# Substitutions in a minibinder against a bacterial cytoplasmic protein

A proline lodged within a helix, with a glutamate one turn further on, marks the site examined here. The target was a cytoplasmic protein from the Terrabacteria group, possibly represented by just one domain, and the binder was a helical miniprotein of 65 residues. All structures and outcomes came from computational prediction, and none was measured in an assay.

Target sequence: MVAASQDNQHQSIVEQHSRTARAQRDFDSRCKLLRHRLAEEDFLSNKGIGNEVGFFTFCYDPSLELQARAFFDRIVKDSQAGKLPCTVKVVNLYDVFLQLLEEKRILKAVPKQELKTGMAKQLKQLQKIASPEAFAKKILELTKPHEYRDVIVITGVGEVYPFCRVHDLLNNMQADFASVPVVIAYPGTFNGREFRLFSTLASDNYYRAFDLSEELQ

Starting binder sequence: SILKKLYGGDGPQILMIDLNLKLIENEEEAEIVKKLIKIRYEAGFIDKETYDELMEMVDEILKEK

Here is the predicted structure of the unmutated complex.
Amino acid sequence: MVAASQDNQHQSIVEQHSRTARAQRDFDSRCKLLRHRLAEEDFLSNKGIGNEVGFFTFCYDPSLELQARAFFDRIVKDSQAGKLPCTVKVVNLYDVFLQLLEEKRILKAVPKQELKTGMAKQLKQLQKIASPEAFAKKILELTKPHEYRDVIVITGVGEVYPFCRVHDLLNNMQADFASVPVVIAYPGTFNGREFRLFSTLASDNYYRAFDLSEELQ
Amino acid sequence: SILKKLYGGDGPQILMIDLNLKLIENEEEAEIVKKLIKIRYEAGFIDKETYDELMEMVDEILKEK
């Protein structure tokens, strides 16, 4: 009984360390895979996906957020230095959100307006202005023209959740992004059809499935 | 970071808190944001520890401006 209790504690510690090590190994493996795909002609030309759009997810454990940001910063620098055969354009969704509010000239007034009208009404107003359509249009404006060997990386999914959901965003991007690979940096997991944002106790961290993940190895 | 601590809560409230903090540029704006933090605490969206941390963050942001 006592020996079994101590073994359970040691096994729990080992399992925790093993989960952390697995998350790091999975992350390192996905970084290598993406870097390899960024050098592949078939990936850069959207070959092998038929009439589907080239929307791909790069999932990572939320605890690795800083490493993920550093990875995409490195990718951008390498593409600019000619070390990759593609041009990587990164768009952060939180920055897009701020730009949408600034275009309406309401960004600076947000806290004062929230205090005046209340949290719920202000949230609804911002959701109306920063719609999935508005996000998609702004991302297009920031990334056009889409040229051969361009790759678009979307970051900041966690920073705008659930205010702008990735499922809705991608549905609004399909028509304008059909000719360019889009990689979505997603702090969560994907099990073939359903996204799960963050592996915490958040009651609303479940997302609808997308048609993207079957194209990744 | 404060965003990781808040991810277990109401997502829209987390975004609004972060946005309010980023928009502070002077003492008047800091006081408005403190009032909004207090409202969220009184409504039960954040606990006392989080409330205290956010109030300290407002003061630190103001010092940098």

In the starting model, the binder's second helix lay along a hydrophobic stretch of the target that included Phe97, Leu107, Val110, Pro111, Leu123, Pro162 and Phe163. Its third helix covered target Pro111, Leu115 and Met119. Binder Asn20 formed a hydrogen bond, and Arg40 a salt bridge, with target Glu114. Each step applied its substitutions to the incumbent, the best design so far, and was compared with it.

Step 1. Leu19→Gly in the second helix, together with Glu25→Ala in the following loop, was predicted to bind worse. Leu19 had rested against target Phe97 and Val110, and Glu25 had formed a salt bridge with target Lys108. The variant could not be placed reliably on the target. Glycine removes a hydrophobic side chain and tends to destabilize helices, while alanine cannot form an ion pair, so either loss may have contributed. The starting design remained the incumbent.

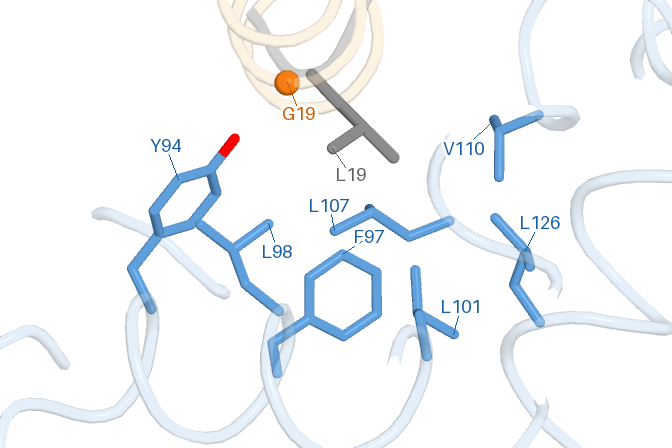
Leu19→Gly is laid onto the earlier design's pose near target Phe97 and Val110, with the old side chain in gray, the new residue in orange and target residues in blue. In every panel, a dashed line is a polar contact in that particular model; only those that persist from model to model count as bonds in the text.

Step 2. With Asp10→Leu in the loop before the second helix and Leu15→Pro early in that helix, predicted affinity rose sharply. Position 10 had no persistent target contact before or after. Leu15 had touched target Phe97, Val160 and Phe163, whereas Pro15 met Pro162, and the binder shifted its pose. Binder Met16 left Leu126 for Met119, Gln122 and Leu123. The hydrogen bond from binder Asp18 to target Tyr94 was lost, as was the packing of binder Ile39 against target Met119. The new seating of Met16 may explain the gain, but neither substitution was tested alone. Both were carried forward.

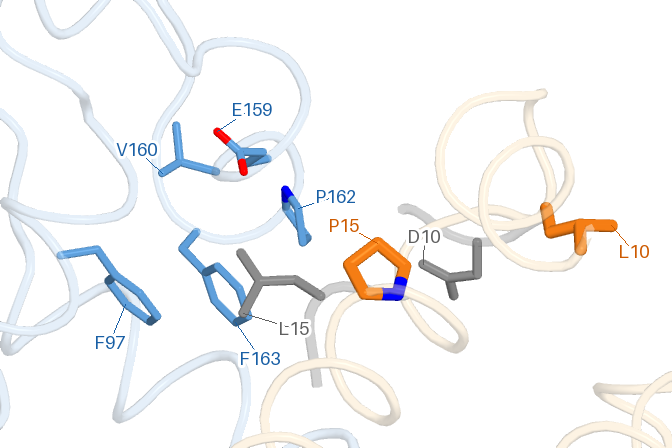
Leu15→Pro and Asp10→Leu are shown with target Phe97, Val160, Pro162 and Phe163.

Step 3. The pair Gln13→Ser, in the second helix, and Leu36→Met, in the third, ranked far worse. Gln13 had only grazed target Met119, while Leu36 had sat against Pro111, Glu114 and Leu115. No dependable pose emerged for the variant. Serine is shorter than glutamine and less favorable in a helix, and methionine keeps leucine's hydrophobic character in a more flexible form. The old contacts did not reveal which change mattered, and neither was kept.

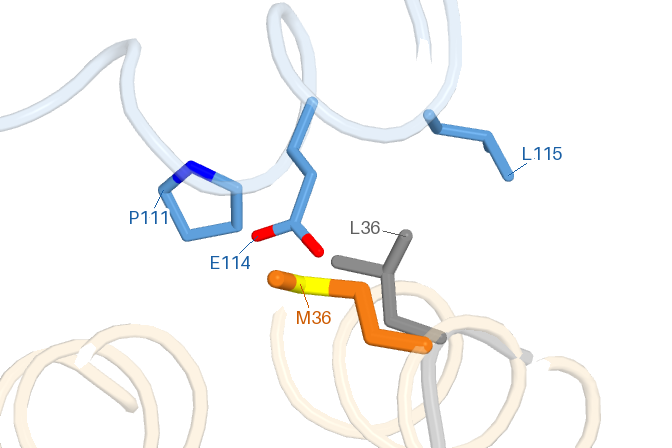
Leu36→Met is laid onto the earlier design's pose beside target Pro111, Glu114 and Leu115.

Step 4. Pro12→Ile, near the start of the second helix, combined with Glu25→Gln in the loop, underperformed badly in silico. Pro12 had contacted target Leu123, and Glu25 no longer had a stable partner in the incumbent. The variant's position on the target was uncertain. Isoleucine may have been too long for the space beside Leu123, although this step alone could not separate that effect from the loss of the loop's charge. The incumbent stood.

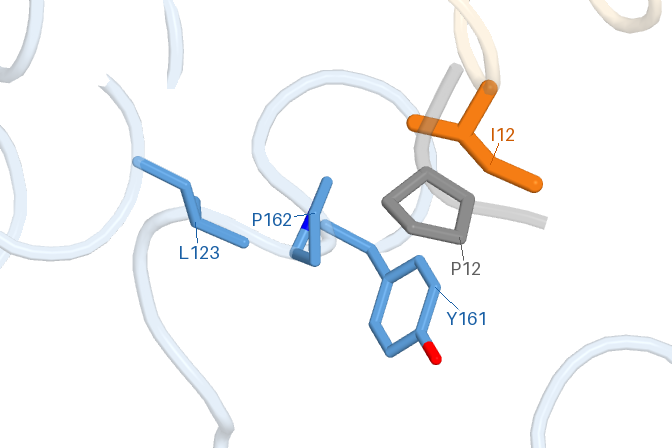
Pro12→Ile is shown near target Leu123, Tyr161 and Pro162.

Step 5. Leu19→Trp, made alone in the second helix, was predicted to be strongly deleterious. The leucine had fitted against target Phe97 and Val110, and with tryptophan the model found no convincing arrangement of the complex. The large, rigid indole probably could not be accommodated there. Read alongside the glycine variant of step 1, this suggested a space suited to a medium-sized aliphatic side chain. Leu19 was retained.

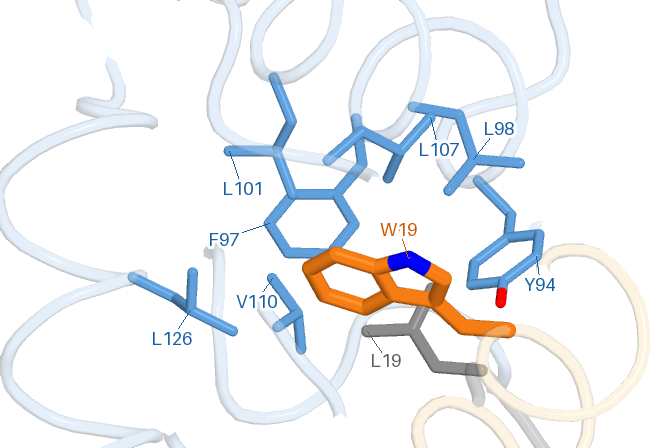
Leu19→Trp is shown among target Tyr94, Phe97, Leu107 and Val110.

Step 6. Glu25→Gln on its own was predicted to be neutral. Neither side chain held a lasting target contact from this loop, which was consistent with the charge being dispensable. Elsewhere, binder Pro12, Met16 and Leu19 picked up target Met119, Leu126 and Phe163, respectively. Binder Tyr7 lost target Gly158, and binder Arg40 and Phe45 lost Met119. The result pointed to Pro12→Ile as the likely cause of the decline in step 4. The incumbent was unchanged.

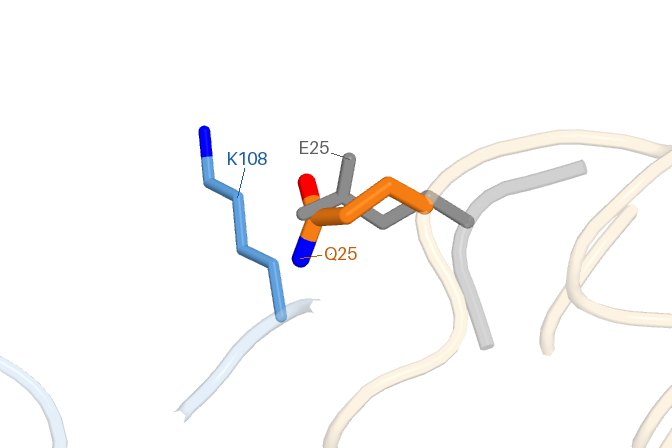
Glu25→Gln is shown with target Lys108.

Step 7. Predicted affinity fell with Leu36→His in the third helix. The histidine kept leucine's contacts with target Glu114 and Leu115 and formed a hydrogen bond to the backbone of Pro111, in place of packing against that residue. Neighboring binder Lys35 lost contact with Leu115. The new bond apparently did not compensate for placing a polar, planar ring on a largely hydrophobic patch. The substitution was discarded.

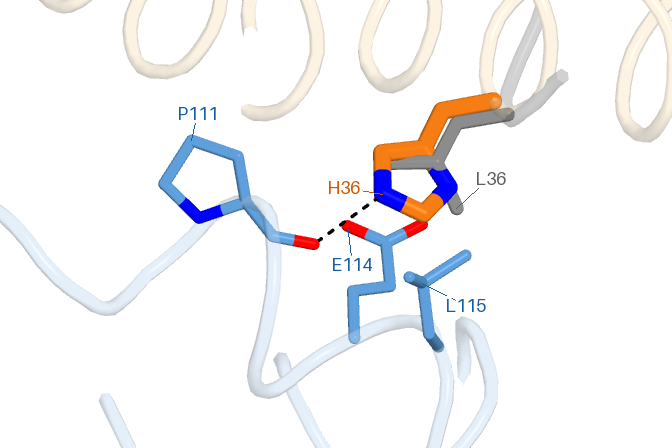
Leu36→His is shown against target Pro111, Glu114 and Leu115.

Step 8. Leu36→Phe, at the same position, ranked far worse than the incumbent. Where leucine had nestled against target Pro111, Glu114 and Leu115, phenylalanine left the binder without a well-defined pose. Hydrophobicity alone was evidently insufficient. Since both ring-bearing replacements lost ground, the patch seemed to favor an aliphatic chain able to follow its shape. Leu36 stayed.

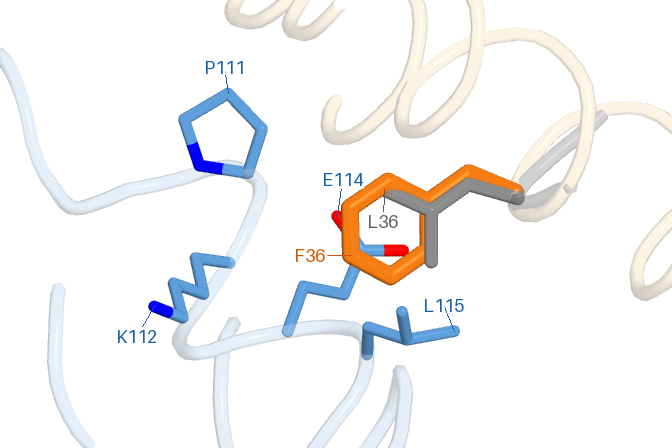
Leu36→Phe is laid onto the earlier design's pose near target Pro111, Lys112, Glu114 and Leu115.

Step 9. A variant carrying Leu23→Lys, late in the second helix, and Glu25→Phe, in the loop, was predicted to bind much worse. Leu23 had covered target Leu107, Val110 and Pro111, while Glu25 had no regular contact. The variant's binding mode was unresolved. Lysine would bring a positive charge onto a nonpolar surface close to target Lys108 and Lys112, making it the more plausible cause, though the phenylalanine could not be excluded. Neither was adopted.

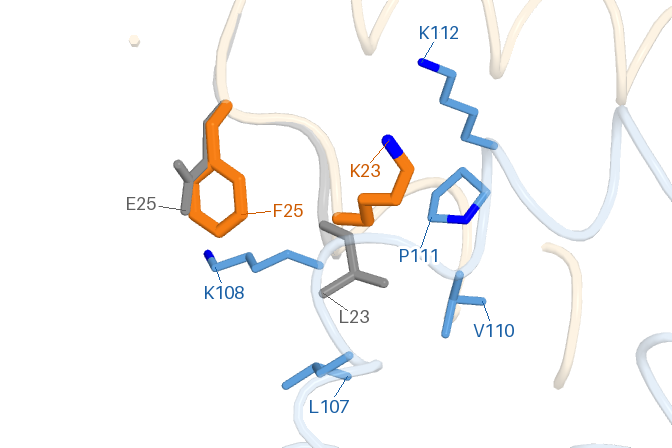
Leu23→Lys and Glu25→Phe are laid onto the earlier design's pose by target Leu107, Lys108, Val110 and Pro111.

Step 10. Leu36→Pro and Ile39→Asp, both in the third helix, together underperformed in silico by a wide margin. Leu36 had engaged target Pro111, Glu114 and Leu115, and Ile39 had lightly brushed Leu115 and Met119. No trustworthy complex was obtained. A proline in mid-helix breaks backbone hydrogen bonding, and aspartate would set a charge beside hydrophobic target residues. Either could have disrupted this face of the binder, and the incumbent was kept.

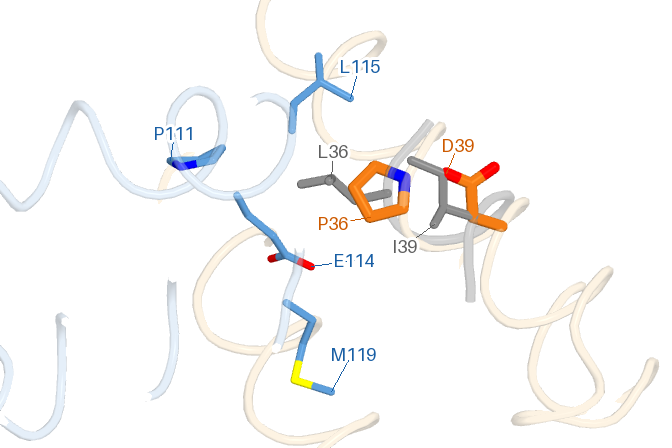
Leu36→Pro and Ile39→Asp are shown with target Pro111, Glu114, Leu115 and Met119.

Step 11. Glu25→Asp in the loop, with Ile32→Tyr in the third helix, was predicted to be highly deleterious. Asp25 gained a salt bridge with target Lys108. Ile32 had touched target Pro111 and Lys112, whereas Tyr32 touched Lys112 and Leu115. Binder Pro12, Met16 and Leu19 gained, and Arg40 and Phe45 lost, the same contacts as in the neutral step 6, so those shifts offered little explanation. Poorer coverage of Pro111 by the bulky tyrosine was a possible cause, but it was not isolated. The pair was dropped despite its added salt bridge.

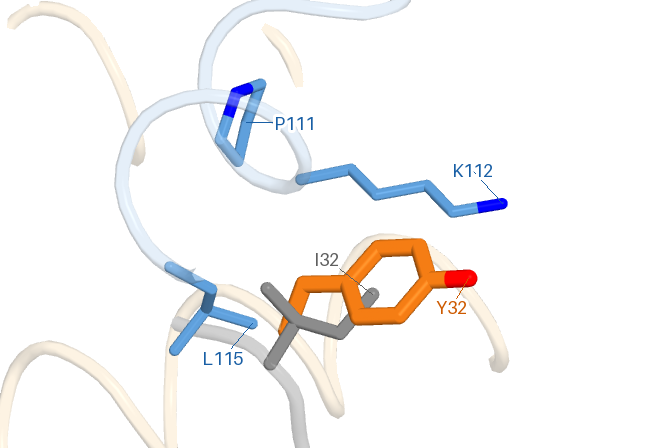
Ile32→Tyr is shown beside target Pro111, Lys112 and Leu115.

Step 12. Pro12→Val, near the start of the second helix, outperformed the incumbent in silico. Proline had contacted target Leu123, and valine reached Met119 and Pro162 as well. Binder Pro15 gained target Phe163 and Met16 regained Leu126, while Tyr7 lost Gly158 and both Arg40 and Phe45 lost Met119. Valine seemed to fill this hydrophobic recess more completely than proline. Isoleucine, tried in step 4, is only one carbon larger, so the size limit may be tight. Val12 was carried forward.

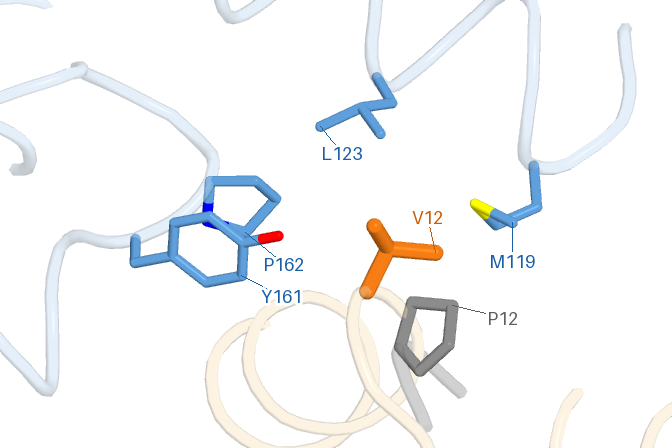
Pro12→Val is shown among target Met119, Leu123, Tyr161 and Pro162.

Step 13. Gly8→Pro, in the loop before the second helix, and Glu29→Ile, early in the third helix, were jointly predicted to be beneficial. Position 8 made no sustained target contact in either form. Glu29 had formed a salt bridge with target Lys108, whereas Ile29 lay against Pro111 and Lys112, and binder Ile32 added a contact with Leu115. Wider nonpolar coverage around Pro111 may have outweighed an exposed ion pair, and proline may have stiffened the loop. Their shares could not be separated, and both entered the incumbent.

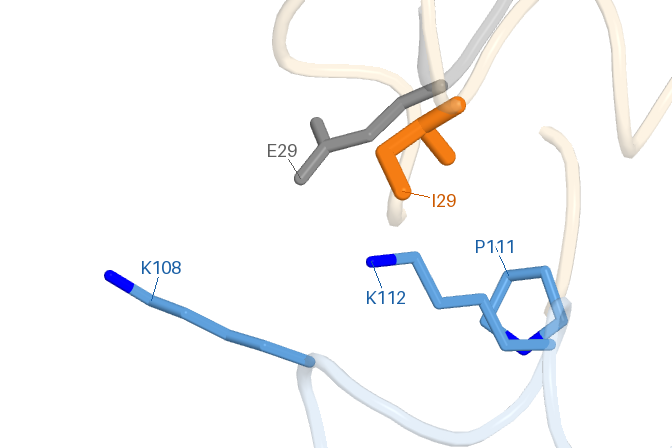
Glu29→Ile is shown with target Lys108, Pro111 and Lys112.

Step 14. Leu36→Met with Arg40→Gln, both in the third helix, left predicted affinity about the same. Methionine preserved leucine's contacts with target Pro111, Glu114 and Leu115. Gln40 gave up arginine's salt bridge to Glu114 and leaned against Met119 instead. Binder Gln13 also gained Met119, while Val33 lost Pro111. A flexible aliphatic chain thus appeared acceptable at position 36. This cast suspicion on Gln13→Ser in step 3, although the background and the accompanying substitution differed. The incumbent was retained.

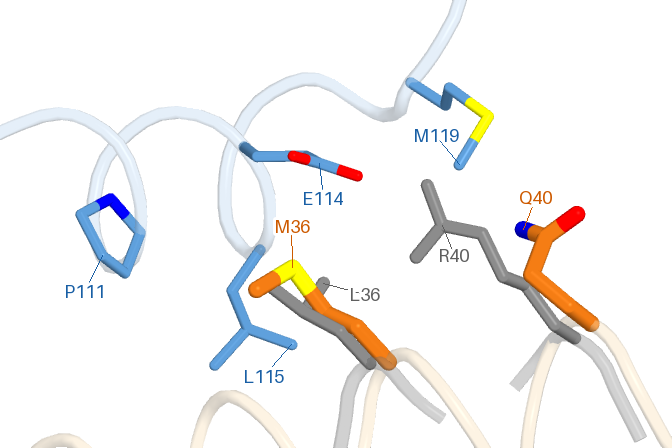
Leu36→Met and Arg40→Gln are shown near target Pro111, Glu114, Leu115 and Met119.

Step 15. After Met16→Gly in the second helix, the design was predicted to bind far worse. Methionine had spanned target Met119, Gln122, Leu123, Leu126 and Phe163, whereas glycine made only glancing contact with Phe163. The pose shifted, and binder Val12 lost Met119, Leu123 and Pro162. Binder Tyr7 gained contacts with target Gly158 and Glu65, including a hydrogen bond to the latter. Met16 therefore appeared to anchor this end of the helix, although glycine may also have weakened the helix itself. The substitution was not kept.

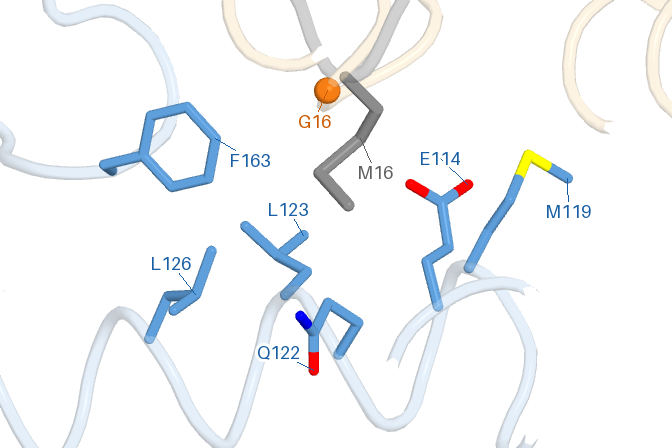
Met16→Gly is shown with target Met119, Gln122, Leu123, Leu126 and Phe163.

The best design overall came from step 13 and carried Gly8→Pro, Asp10→Leu, Pro12→Val, Leu15→Pro and Glu29→Ile. It ranked far better than the start, and its interface was predicted with confidence. In that model, binder Lys4 also formed hydrogen bonds to the backbone of target Gly158 and Glu159, and binder Glu28 paired with target Lys112.

Final binder sequence: SILKKLYPGLGVQIPMIDLNLKLIENEEIAEIVKKLIKIRYEAGFIDKETYDELMEMVDEILKEK

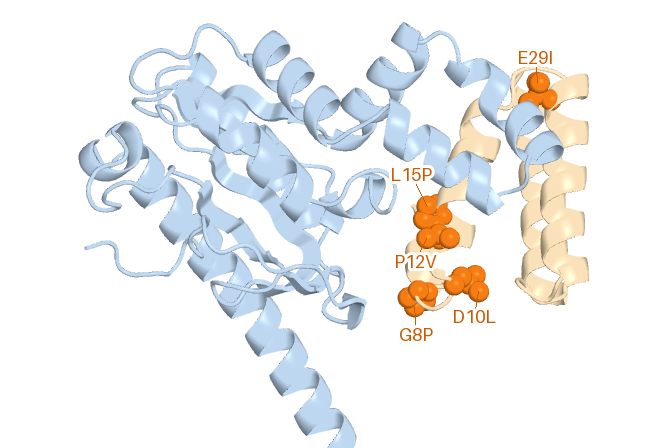
The whole final complex is shown with the target in pale blue, the binder in pale orange and the side chains that differ from the start as orange spheres.

For this target, the predictions favored closely fitted aliphatic side chains over two neighboring surfaces. On the surface formed by target Met119, Leu123, Leu126, Pro162 and Phe163, they favored a long hydrophobic residue such as methionine at binder position 16 and a compact valine at 12. Proline at 15 belonged to the most improved variant, though only in combination with Leu10. On the surface running from target Phe97 and Val110 through Pro111 to Leu115, they favored leucine at binder positions 19 and 36, with methionine apparently tolerated at 36. Paired substitutions gave less direct support for leucine at 23 and isoleucine at 29 and 32.

Salt bridges seemed to count for less, since those to target Lys108 and Glu114 could each be exchanged for other contacts without a predicted penalty. Binder Asn20 kept its hydrogen bond to Glu114 but was never varied. The predictions argued against glycine at 16, tryptophan at 19 and rings at 36. More tentatively, they disfavored isoleucine at 12, serine at 13, glycine at 19, tyrosine at 32, proline within the third helix and charged side chains on the hydrophobic face.